# A nanobody against a phage adenine methyltransferase

The surface this nanobody covers is a largely helical face, rich in acidic side chains, with a loop alongside. It belongs to a site-specific, adenine-specific DNA methyltransferase from an unclassified Caudoviricetes phage, and the sequence may represent just one domain.

Target: MVTAQGELRFLGGIMDKLWKIADAMKRAAERDSHAGLYAEREDLASEISRYESWEDEGQRYGEPKPERPTLKSVNDALKFHGYKWNARSGEVVKA

Starting nanobody: EVQLVESGGGVVQPGGSLRLSCVASRIFGSIPVMAWYRQTPGNQRDWLATINSRGKTNYADSVKGRFTVSRDNAKNTVYLQMNSLRPEDTALYYCRDYFNKYWGQGTLVTVSS

Predicted complex (target, then binder):
């Protein structure tokens, strides 16, 4: 039982970080009027929300466990658009 | 905020086809991940299919090969093409994005001779 609680805290920490990056992507996309980064942020936010909804209720509808976004997948998307995550500032900046 | 409206339900014979639509009434960007569900009386809603913003799809085994989800981002619309319909496909059909936790009214599909 301790393992299950520890896993929930670990997953919560990762999800919080992914939300922080999604918020920073939105700020950067607005700052730079960057339509591609807007779309990436919306995609990321939707996939995080899909995973959270599945954990809360979606499994009882027969929905398979969705893939969670990873830090690698987010960094790859940022790099594709010429951006990077700056953990010290908490911002998405041009690379 | 996105508000989604289902339409296209109706009465069809077994073996028939219908195309359901899910229209976003307000958009601040692309519609990200969308899913279709159905519900028969006395039962929980069942997940049918998901489509992401890039068009990647996933289907429940019960409908794979018969139903196809697609999207038209220019119209802010997601479709569910239902082919080879059977009486057991009779249900109230819902679309949902994962930002909203509310269910709409749905669109009724009746498959009957």
């Amino acid at each position: 039982m301790v393992t299950a609680q520890g896993e929930l805290r670990f997953l919560g920490g990762i999800m919080d970080k992914l939300w922080k990056i999604a918020d920073a992507m939105k700020r950067a996309a607005e700052r730079d009027s960057h339509a591609g980064l807007y779309a990436e942020r919306e995609d990321l936010a939707s996939e995080i929300s899909r995973y959270e909804s599945w954990e809360d209720e979606g499994q009882r509808y027969g929905e398979p466990k969705p893939e969670r976004p990873t830090l690698k997948s987010v960094n790859d998307a940022l790099k594709f658009h010429g951006y990077k995550w700056n953990a010290r500032s908490g911002e998405v900046v041009k690379a | 905020e996105v508000q989604l409206v289902e339409s296209g339900g109706g009465v069809v014979q077994p073996g028939g086809s219908l195309r359901l639509s899910c229209v976003a009434s307000r958009i601040f960007g692309s519609i990200p991940v969308m899913a279709w569900y159905r519900q028969t009386p006395g039962n929980q809603r069942d997940w049918l299919a998901t489509i992401n913003s890039r068009g990647k799809t996933n289907y429940a085994d019960s409908v794979k090969g018969r139903f196809t989800v697609s999207r038209d981002n220019a119209k802010n619309t997601v479709y569910l093409q239902m082919n080879s319909l059977r009486p057991e496909d009779t249900a109230l059909y819902y679309c949902r994005d994962y930002f909203n936790k509310y269910w709409g009214q749905g669109t009724l599909v009746t498959v009957s001779s």

All structures and binding changes described here come from computation, and none has been checked by measurement. Numbering is sequential along each chain and follows no antibody scheme.

At the start, the nanobody's CDR loops lie along the target helix carrying Asp43, Ser46 and Arg50. Its framework residues Tyr37, Arg45, Trp47 and Trp103 gather around target Tyr61. Each mutant is compared with the parent, the best design so far.

## R54E, N58T and F99L

With R54E, N58T and F99L together, predicted affinity is about unchanged, and the parent stays. In CDR2, Glu54 gives up the arginine's salt bridges to target Glu40 and Asp43, while position 58 hardly participates either way. In CDR3, Leu99 still packs against target Ala45 and Ser46 but no longer reaches Ser49. The contacts do not explain why these losses cost so little.

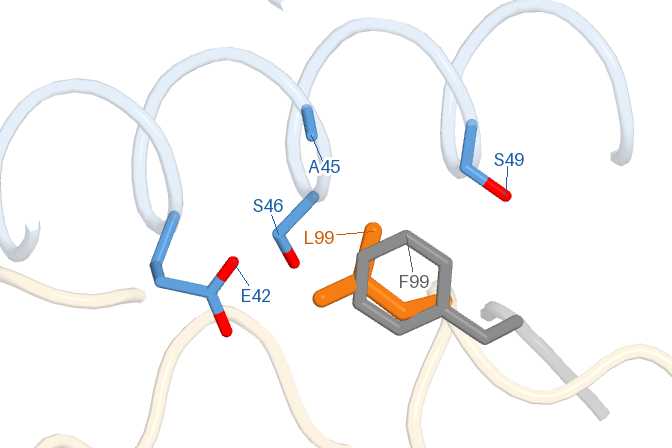
F99L beside target Ala45, Ser46 and Ser49, with the old side chain gray, the new one orange and target residues blue. Each close-up shows one of several predicted models, with close polar atoms joined by dashes; some don't hold up in repeat predictions, and the text doesn't count them.

## P32G and K101R

The mutant carrying P32G and K101R is predicted to bind better and becomes the parent. In CDR3, Lys101 only grazes target Glu57, whereas the longer arginine forms a salt bridge. Gly32 remains marginal but may let CDR1 settle differently: binder Val33 and Ser53 gain contacts with target Asp43, and binder Phe99 reaches target Trp19. Either replacement could be responsible.

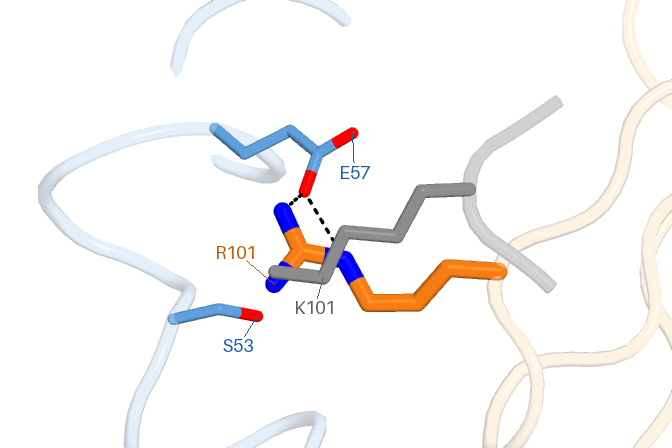
K101R near target Ser53 and Glu57, with the old binder laid onto the new pose.

## F28M, V33D and F99W

Combining F28M, V33D and F99W lowers predicted affinity sharply. Met28 loses the phenylalanine's packing on target Tyr38. Of the target residues that Phe99 covers (Trp19, Arg41, Ala45 and Ser46), Trp99 keeps only Ala45. Asp33 gains a salt bridge to target Arg50, but the pose shifts, so the larger ring or the new charge may fit poorly.

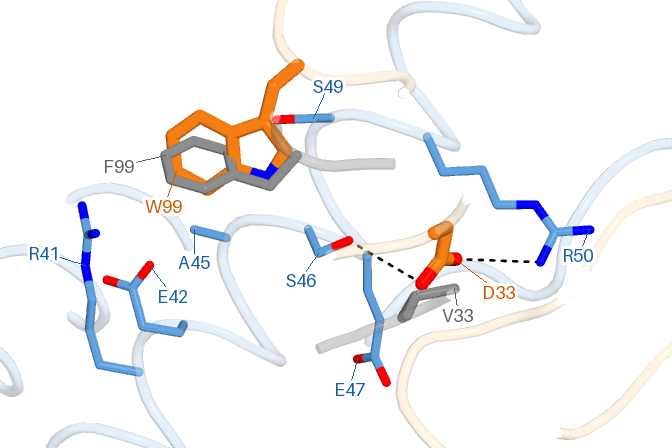
F99W and V33D along the target helix, including Arg41, Ala45, Ser46 and Arg50.

## Y98L

Y98L is computed to be unfavorable. Tyr98 in CDR3 packs on target Arg50 and Glu63 and hydrogen-bonds to the latter. Leucine, shorter and without a hydroxyl, retains only Arg50. The likely cost is losing Glu63 with nothing gained in exchange.

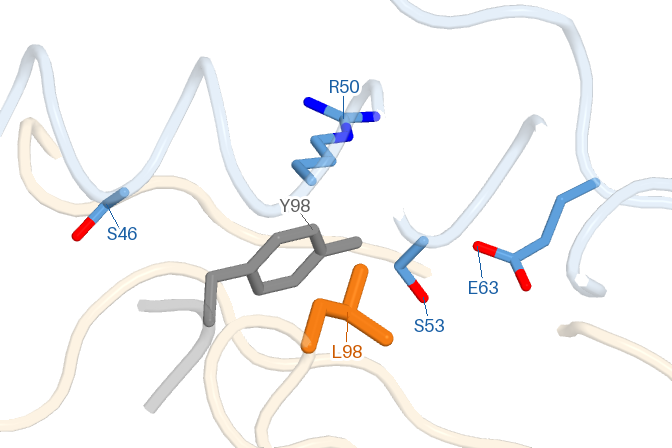
Y98L with target Ser46, Arg50 and Glu63.

## R54Y

R54Y brings a large decrease in predicted affinity. The salt bridge to target Glu40 disappears, the tyrosine merely brushes Glu40 and Asp43, and binder Val33 loses its packing on Asp43. Since the earlier Glu54 mutant was tolerated, charge may be only part of the story, and the bulky ring may also sit badly.

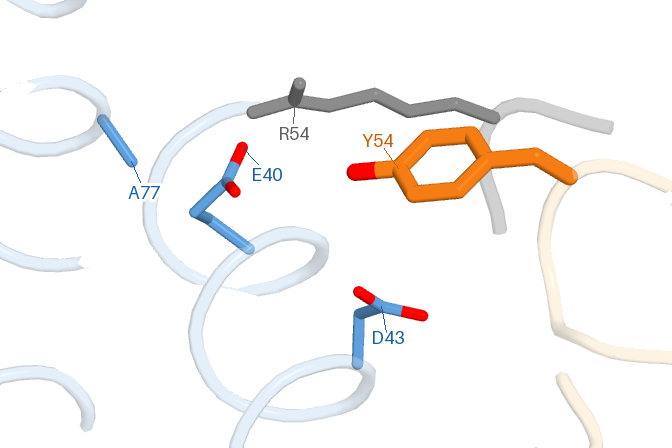
R54Y near target Glu40, Asp43 and Ala77.

## N100R

Predicted affinity increases with N100R, which is carried forward. Asn100 in CDR3 has no stable partner, while arginine reaches target Glu42 and forms a salt bridge. That pairing apparently outweighs the nearby positive charge of target Arg41. Binder Phe28 and Gln44 also pick up packing on target Glu30 and Arg60, respectively.

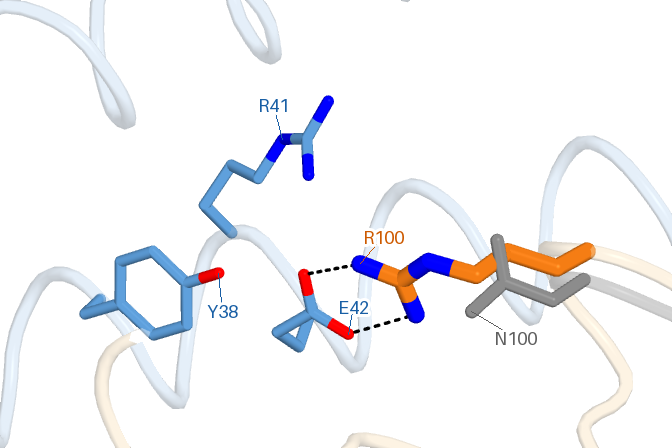
N100R with target Tyr38, Arg41 and Glu42.

## F28S, S30R and N52T

The F28S, S30R and N52T mutant is predicted to bind much worse. Ser28 loses the packing on target Glu30 and Tyr38, along with a backbone hydrogen bond to Tyr38. Arg30 and Thr52 are as peripheral as the residues they replace. Binder Val33 and Ser53 also lose contacts with target Asp43, so the disturbance seems to spread beyond the replaced positions.

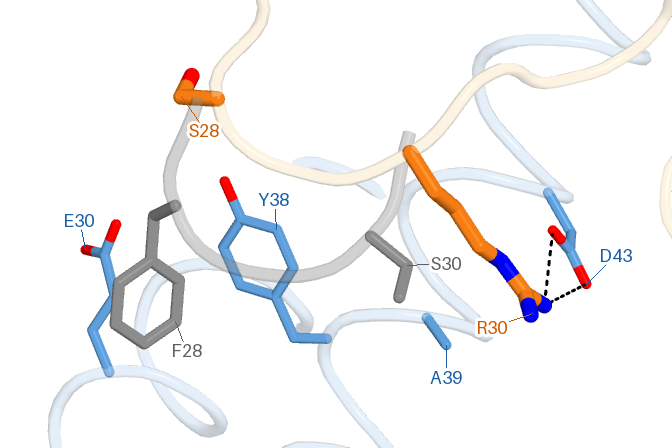
F28S and S30R near target Glu30, Tyr38 and Ala39.

## S53A

For S53A, predicted affinity is lower. Ser53 in CDR2 hydrogen-bonds to target Asp43 through both backbone and side chain. Alanine keeps the backbone bond and packs there, but has no hydroxyl to offer the carboxylate, which probably accounts for the decrease.

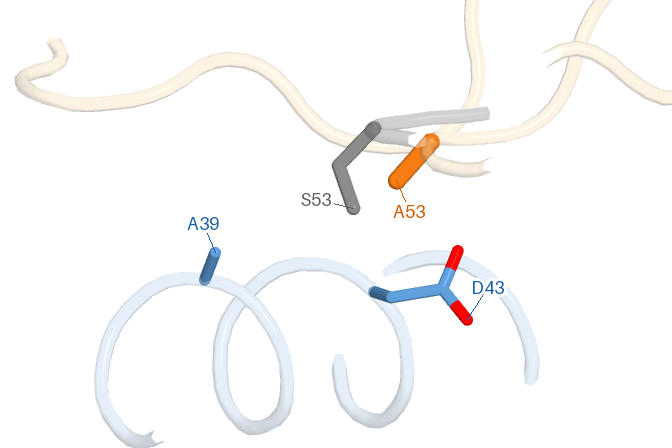
S53A beside target Ala39 and Asp43.

## S30D and R54P

S30D with R54P is computed to be strongly unfavorable. The complex cannot be placed reliably, so the new contacts are unknown. Proline removes the charge that pairs with target Glu40 and constrains CDR2, while Asp30 brings a negative charge near target Glu42. Either might contribute.

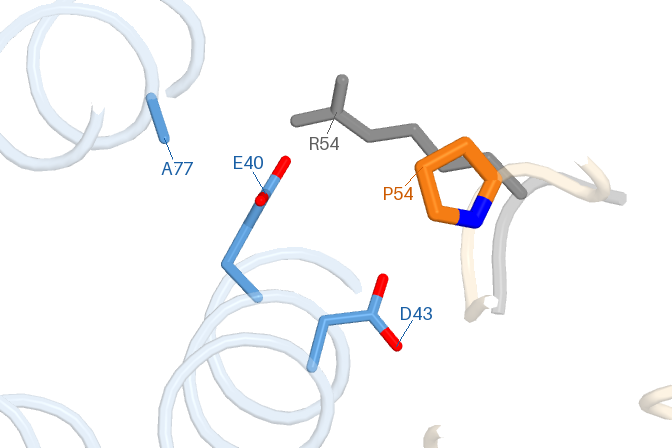
R54P near target Glu40 and Asp43, with the mutant laid onto the parent's pose.

## I31V and G32Y

Predicted affinity falls steeply with I31V and G32Y in CDR1. Val31 actually packs more than isoleucine, against target Ala39, Glu42 and Asp43, but Tyr32 only skims Ser46. Binder Phe28, Val33 and Tyr37 all lose packing. A large ring in place of glycine may displace the loop, though the pair is not separated.

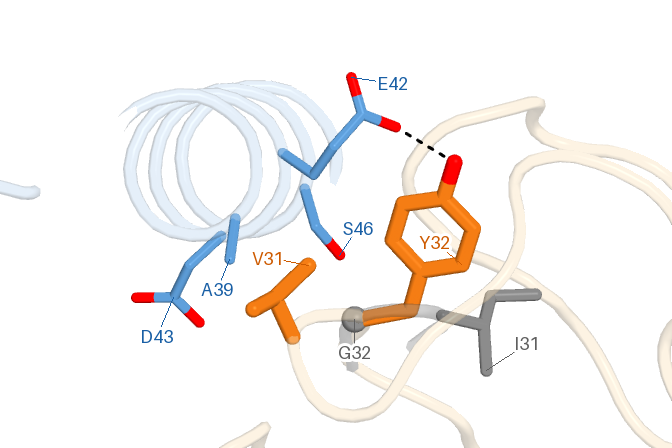
I31V and G32Y along target Ala39, Glu42, Asp43 and Ser46, with the old binder laid onto the new pose.

## S30P, S53D and R96K

Together, S30P, S53D and R96K give a far lower predicted affinity. No trustworthy pose emerges, leaving only chemical inference. Asp53 would put a carboxylate where serine bonds to target Asp43, inviting repulsion. Pro30 restricts CDR1, and Lys96 may reproduce the arginine's salt bridge to target Glu57 poorly.

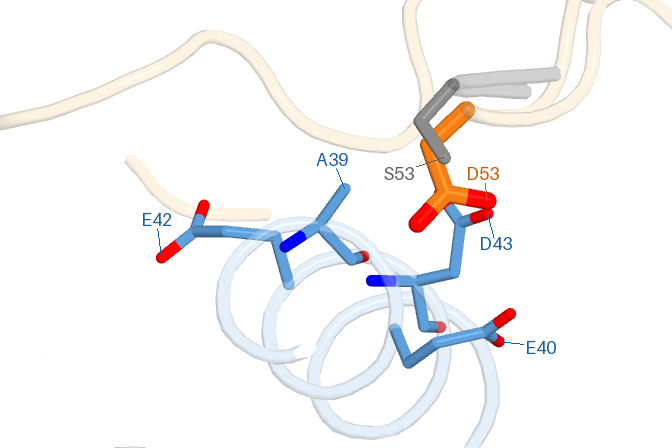
S53D near target Glu40 and Asp43, with the mutant laid onto the parent's pose.

## G29K, V33M and Y98P

With G29K, V33M and Y98P, predicted affinity is higher, and this mutant takes over as parent. Val33 packs on target Asp43 and Ser46; the longer Met33 lies across Ser46, Glu47 and Arg50, with its backbone bonded to Asp43. Pro98 keeps Ser46 and Arg50 but gives up Glu63, so that contact is evidently dispensable in this combination.

Lys29 makes little contact, but neighboring Ser30 now hydrogen-bonds to the backbone of target Ala35 and packs on Ala39. The methionine's reach and a resettled CDR1 are both plausible contributors.

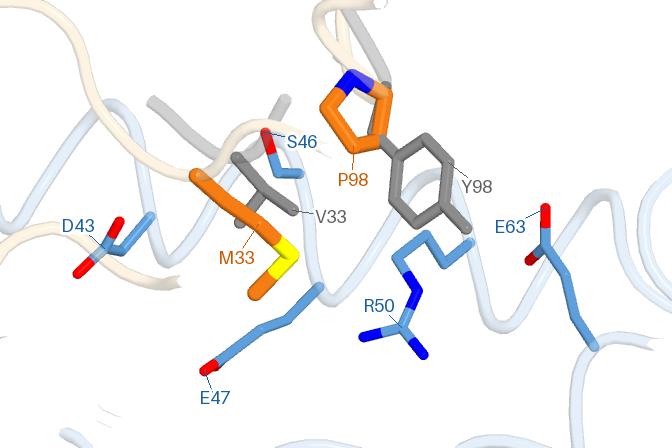
V33M and Y98P with target Asp43, Ser46, Glu47, Arg50 and Glu63.

## R101P

The R101P mutant is predicted to bind worse. Proline makes no lasting contact where arginine pairs with target Glu57, and a new hydrogen bond from binder Asp97 to target Ser46 does not appear to compensate. This supports a role for the salt bridge, although proline also constrains the backbone.

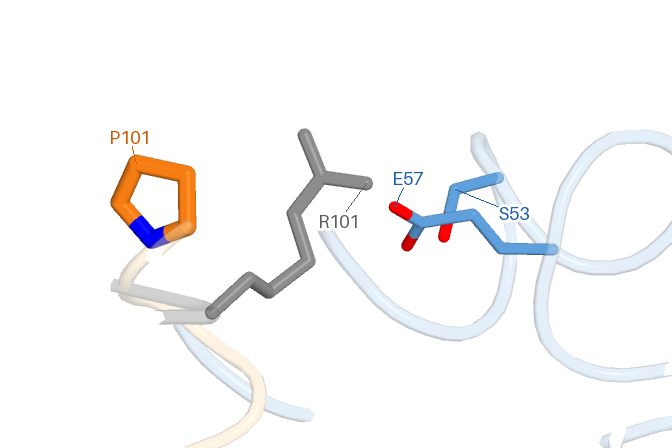
R101P near target Ser53 and Glu57.

## M33R

M33R decreases predicted affinity markedly. Arginine keeps the backbone bond to target Asp43 and the packing on Ser46, but loses Glu47 and Arg50. Binder Phe99 also loses its backbone bond to Ser46. Despite the acids nearby, no salt bridge forms, and target Arg50 may repel the new charge.

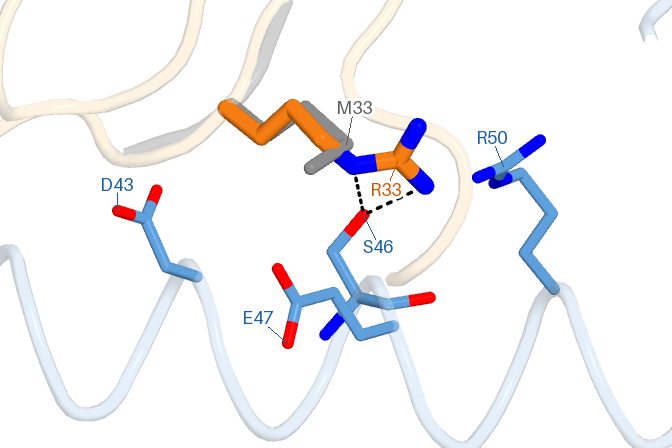
M33R among target Asp43, Ser46, Glu47 and Arg50.

## F28W, S30L and R100G

The combination of F28W, S30L and R100G is computed to be highly unfavorable. Phe28 has no stable contact in this parent, and tryptophan adds little. Leu30 packs on target Ala35 and Ala39 but lacks the serine's hydrogen bond. Gly100 forfeits the salt bridge to target Glu42, and neighboring Pro98 and Phe99 lose some packing. The lost polar contacts probably both matter.

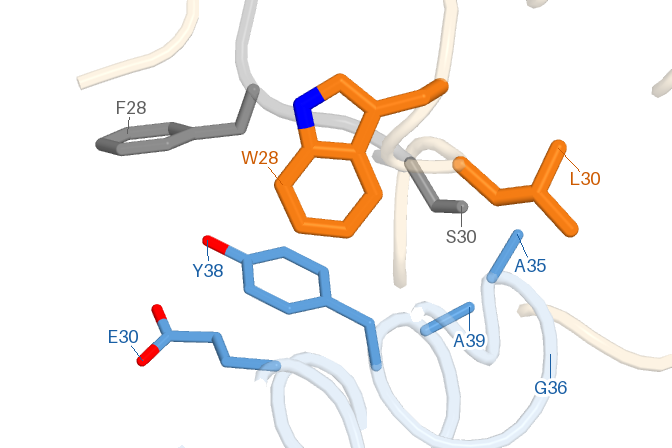
S30L and F28W near target Glu30, Ala35, Tyr38 and Ala39.

## F28I and M33V

Predicted affinity is much lower with F28I and M33V. Neither residue at position 28 holds a contact. Val33 packs on target Asp43, Ser46 and Glu47 but falls short of Arg50, while binder Pro98 and Phe99 lose contacts with Ser46. Valine served in earlier parents, so methionine may matter especially alongside Pro98, though an effect of Ile28 on the loop cannot be excluded.

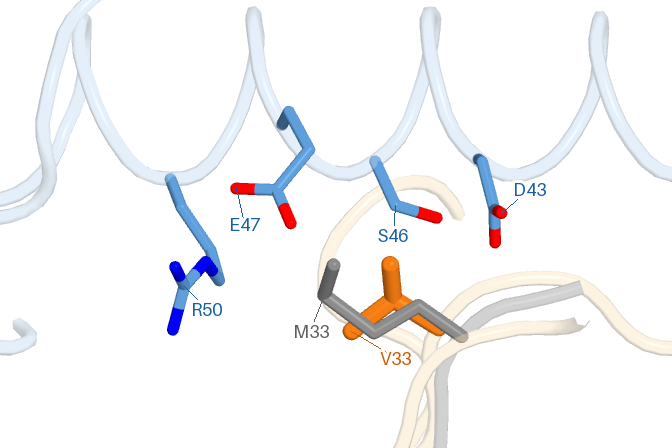
M33V with target Asp43, Ser46, Glu47 and Arg50.

## R54G and R101D

A mutant with R54G and R101D is predicted to bind worse. Gly54 loses the salt bridge to target Glu40 and the packing on Phe80, while Asp101 sets a negative charge beside target Glu57. Binder Ser30 also lets go of target Ala35 and Ala39. Both replacements plausibly weaken the electrostatic match.

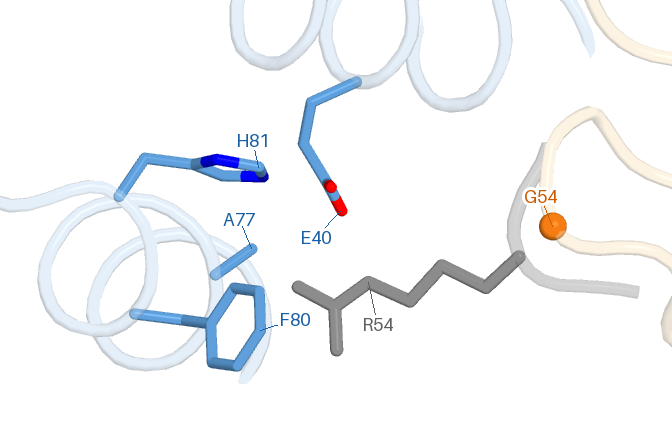
R54G with target Glu40, Ala77, Phe80 and His81.

## M33W and N52K

Predicted affinity decreases with M33W and N52K. Lys52 gains a salt bridge to target Glu47, where asparagine only grazes Asp43. Trp33 packs on target Asp43, Ser46 and Arg50 but loses Glu47. As with Arg33 and the return to Val33, binder Phe99 loses its backbone bond to Ser46, hinting that methionine best accommodates this CDR3.

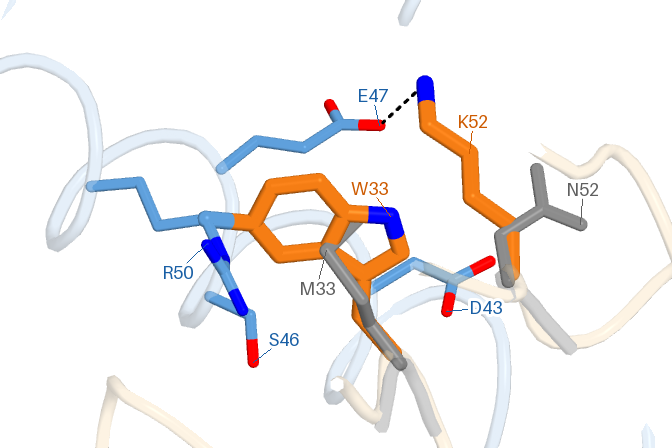
M33W and N52K around target Asp43, Ser46, Glu47 and Arg50.

## What this target wants from a binder

The best design carries G29K, P32G, V33M, Y98P, N100R and K101R. Its predicted affinity is far higher than that of the starting nanobody, and its interface is modelled with confidence.

Final nanobody: EVQLVESGGGVVQPGGSLRLSCVASRIFKSIGMMAWYRQTPGNQRDWLATINSRGKTNYADSVKGRFTVSRDNAKNTVYLQMNSLRPEDTALYYCRDPFRRYWGQGTLVTVSS

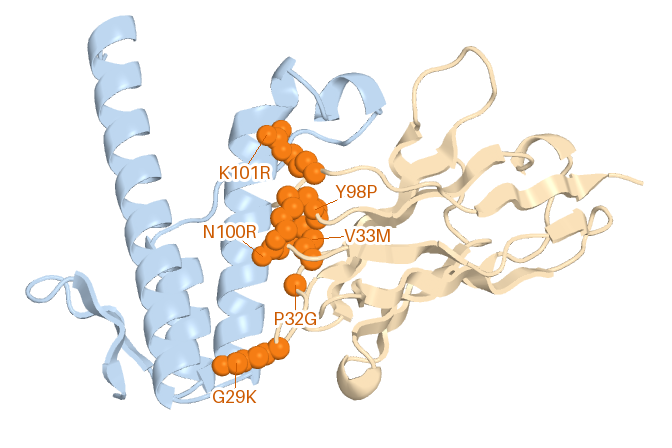
The final complex, with the target pale blue, the binder pale orange and side chains that differ from the start as orange spheres.

The predictions favor arginines that reach the target's acids: binder Arg100 to Glu42, Arg96 and Arg101 to Glu57, and Arg54 to Glu40, although one mutant tolerates losing the last. They also favor small hydroxyl side chains, with binder Ser53 bonding to target Asp43 and, less directly tested, Ser30 to the backbone of Ala35.

Around target Ser46, the preferred packing comes from a flexible, uncharged Met33, with Pro98 beside it and Phe99 extending toward target Trp19. The binder's framework residues Tyr37, Arg45, Trp47 and Trp103 hold the target's Tyr61 region, but are never varied.

The predictions argue against charge at binder position 33, tyrosine at 54 and losing the hydroxyl at 53. On the weaker evidence of combined replacements, they also disfavor large rings at 32 and 33, tryptophan at 99, and acids at 30, 53 or 101. A new salt bridge is not enough to raise predicted affinity when the surrounding contacts suffer.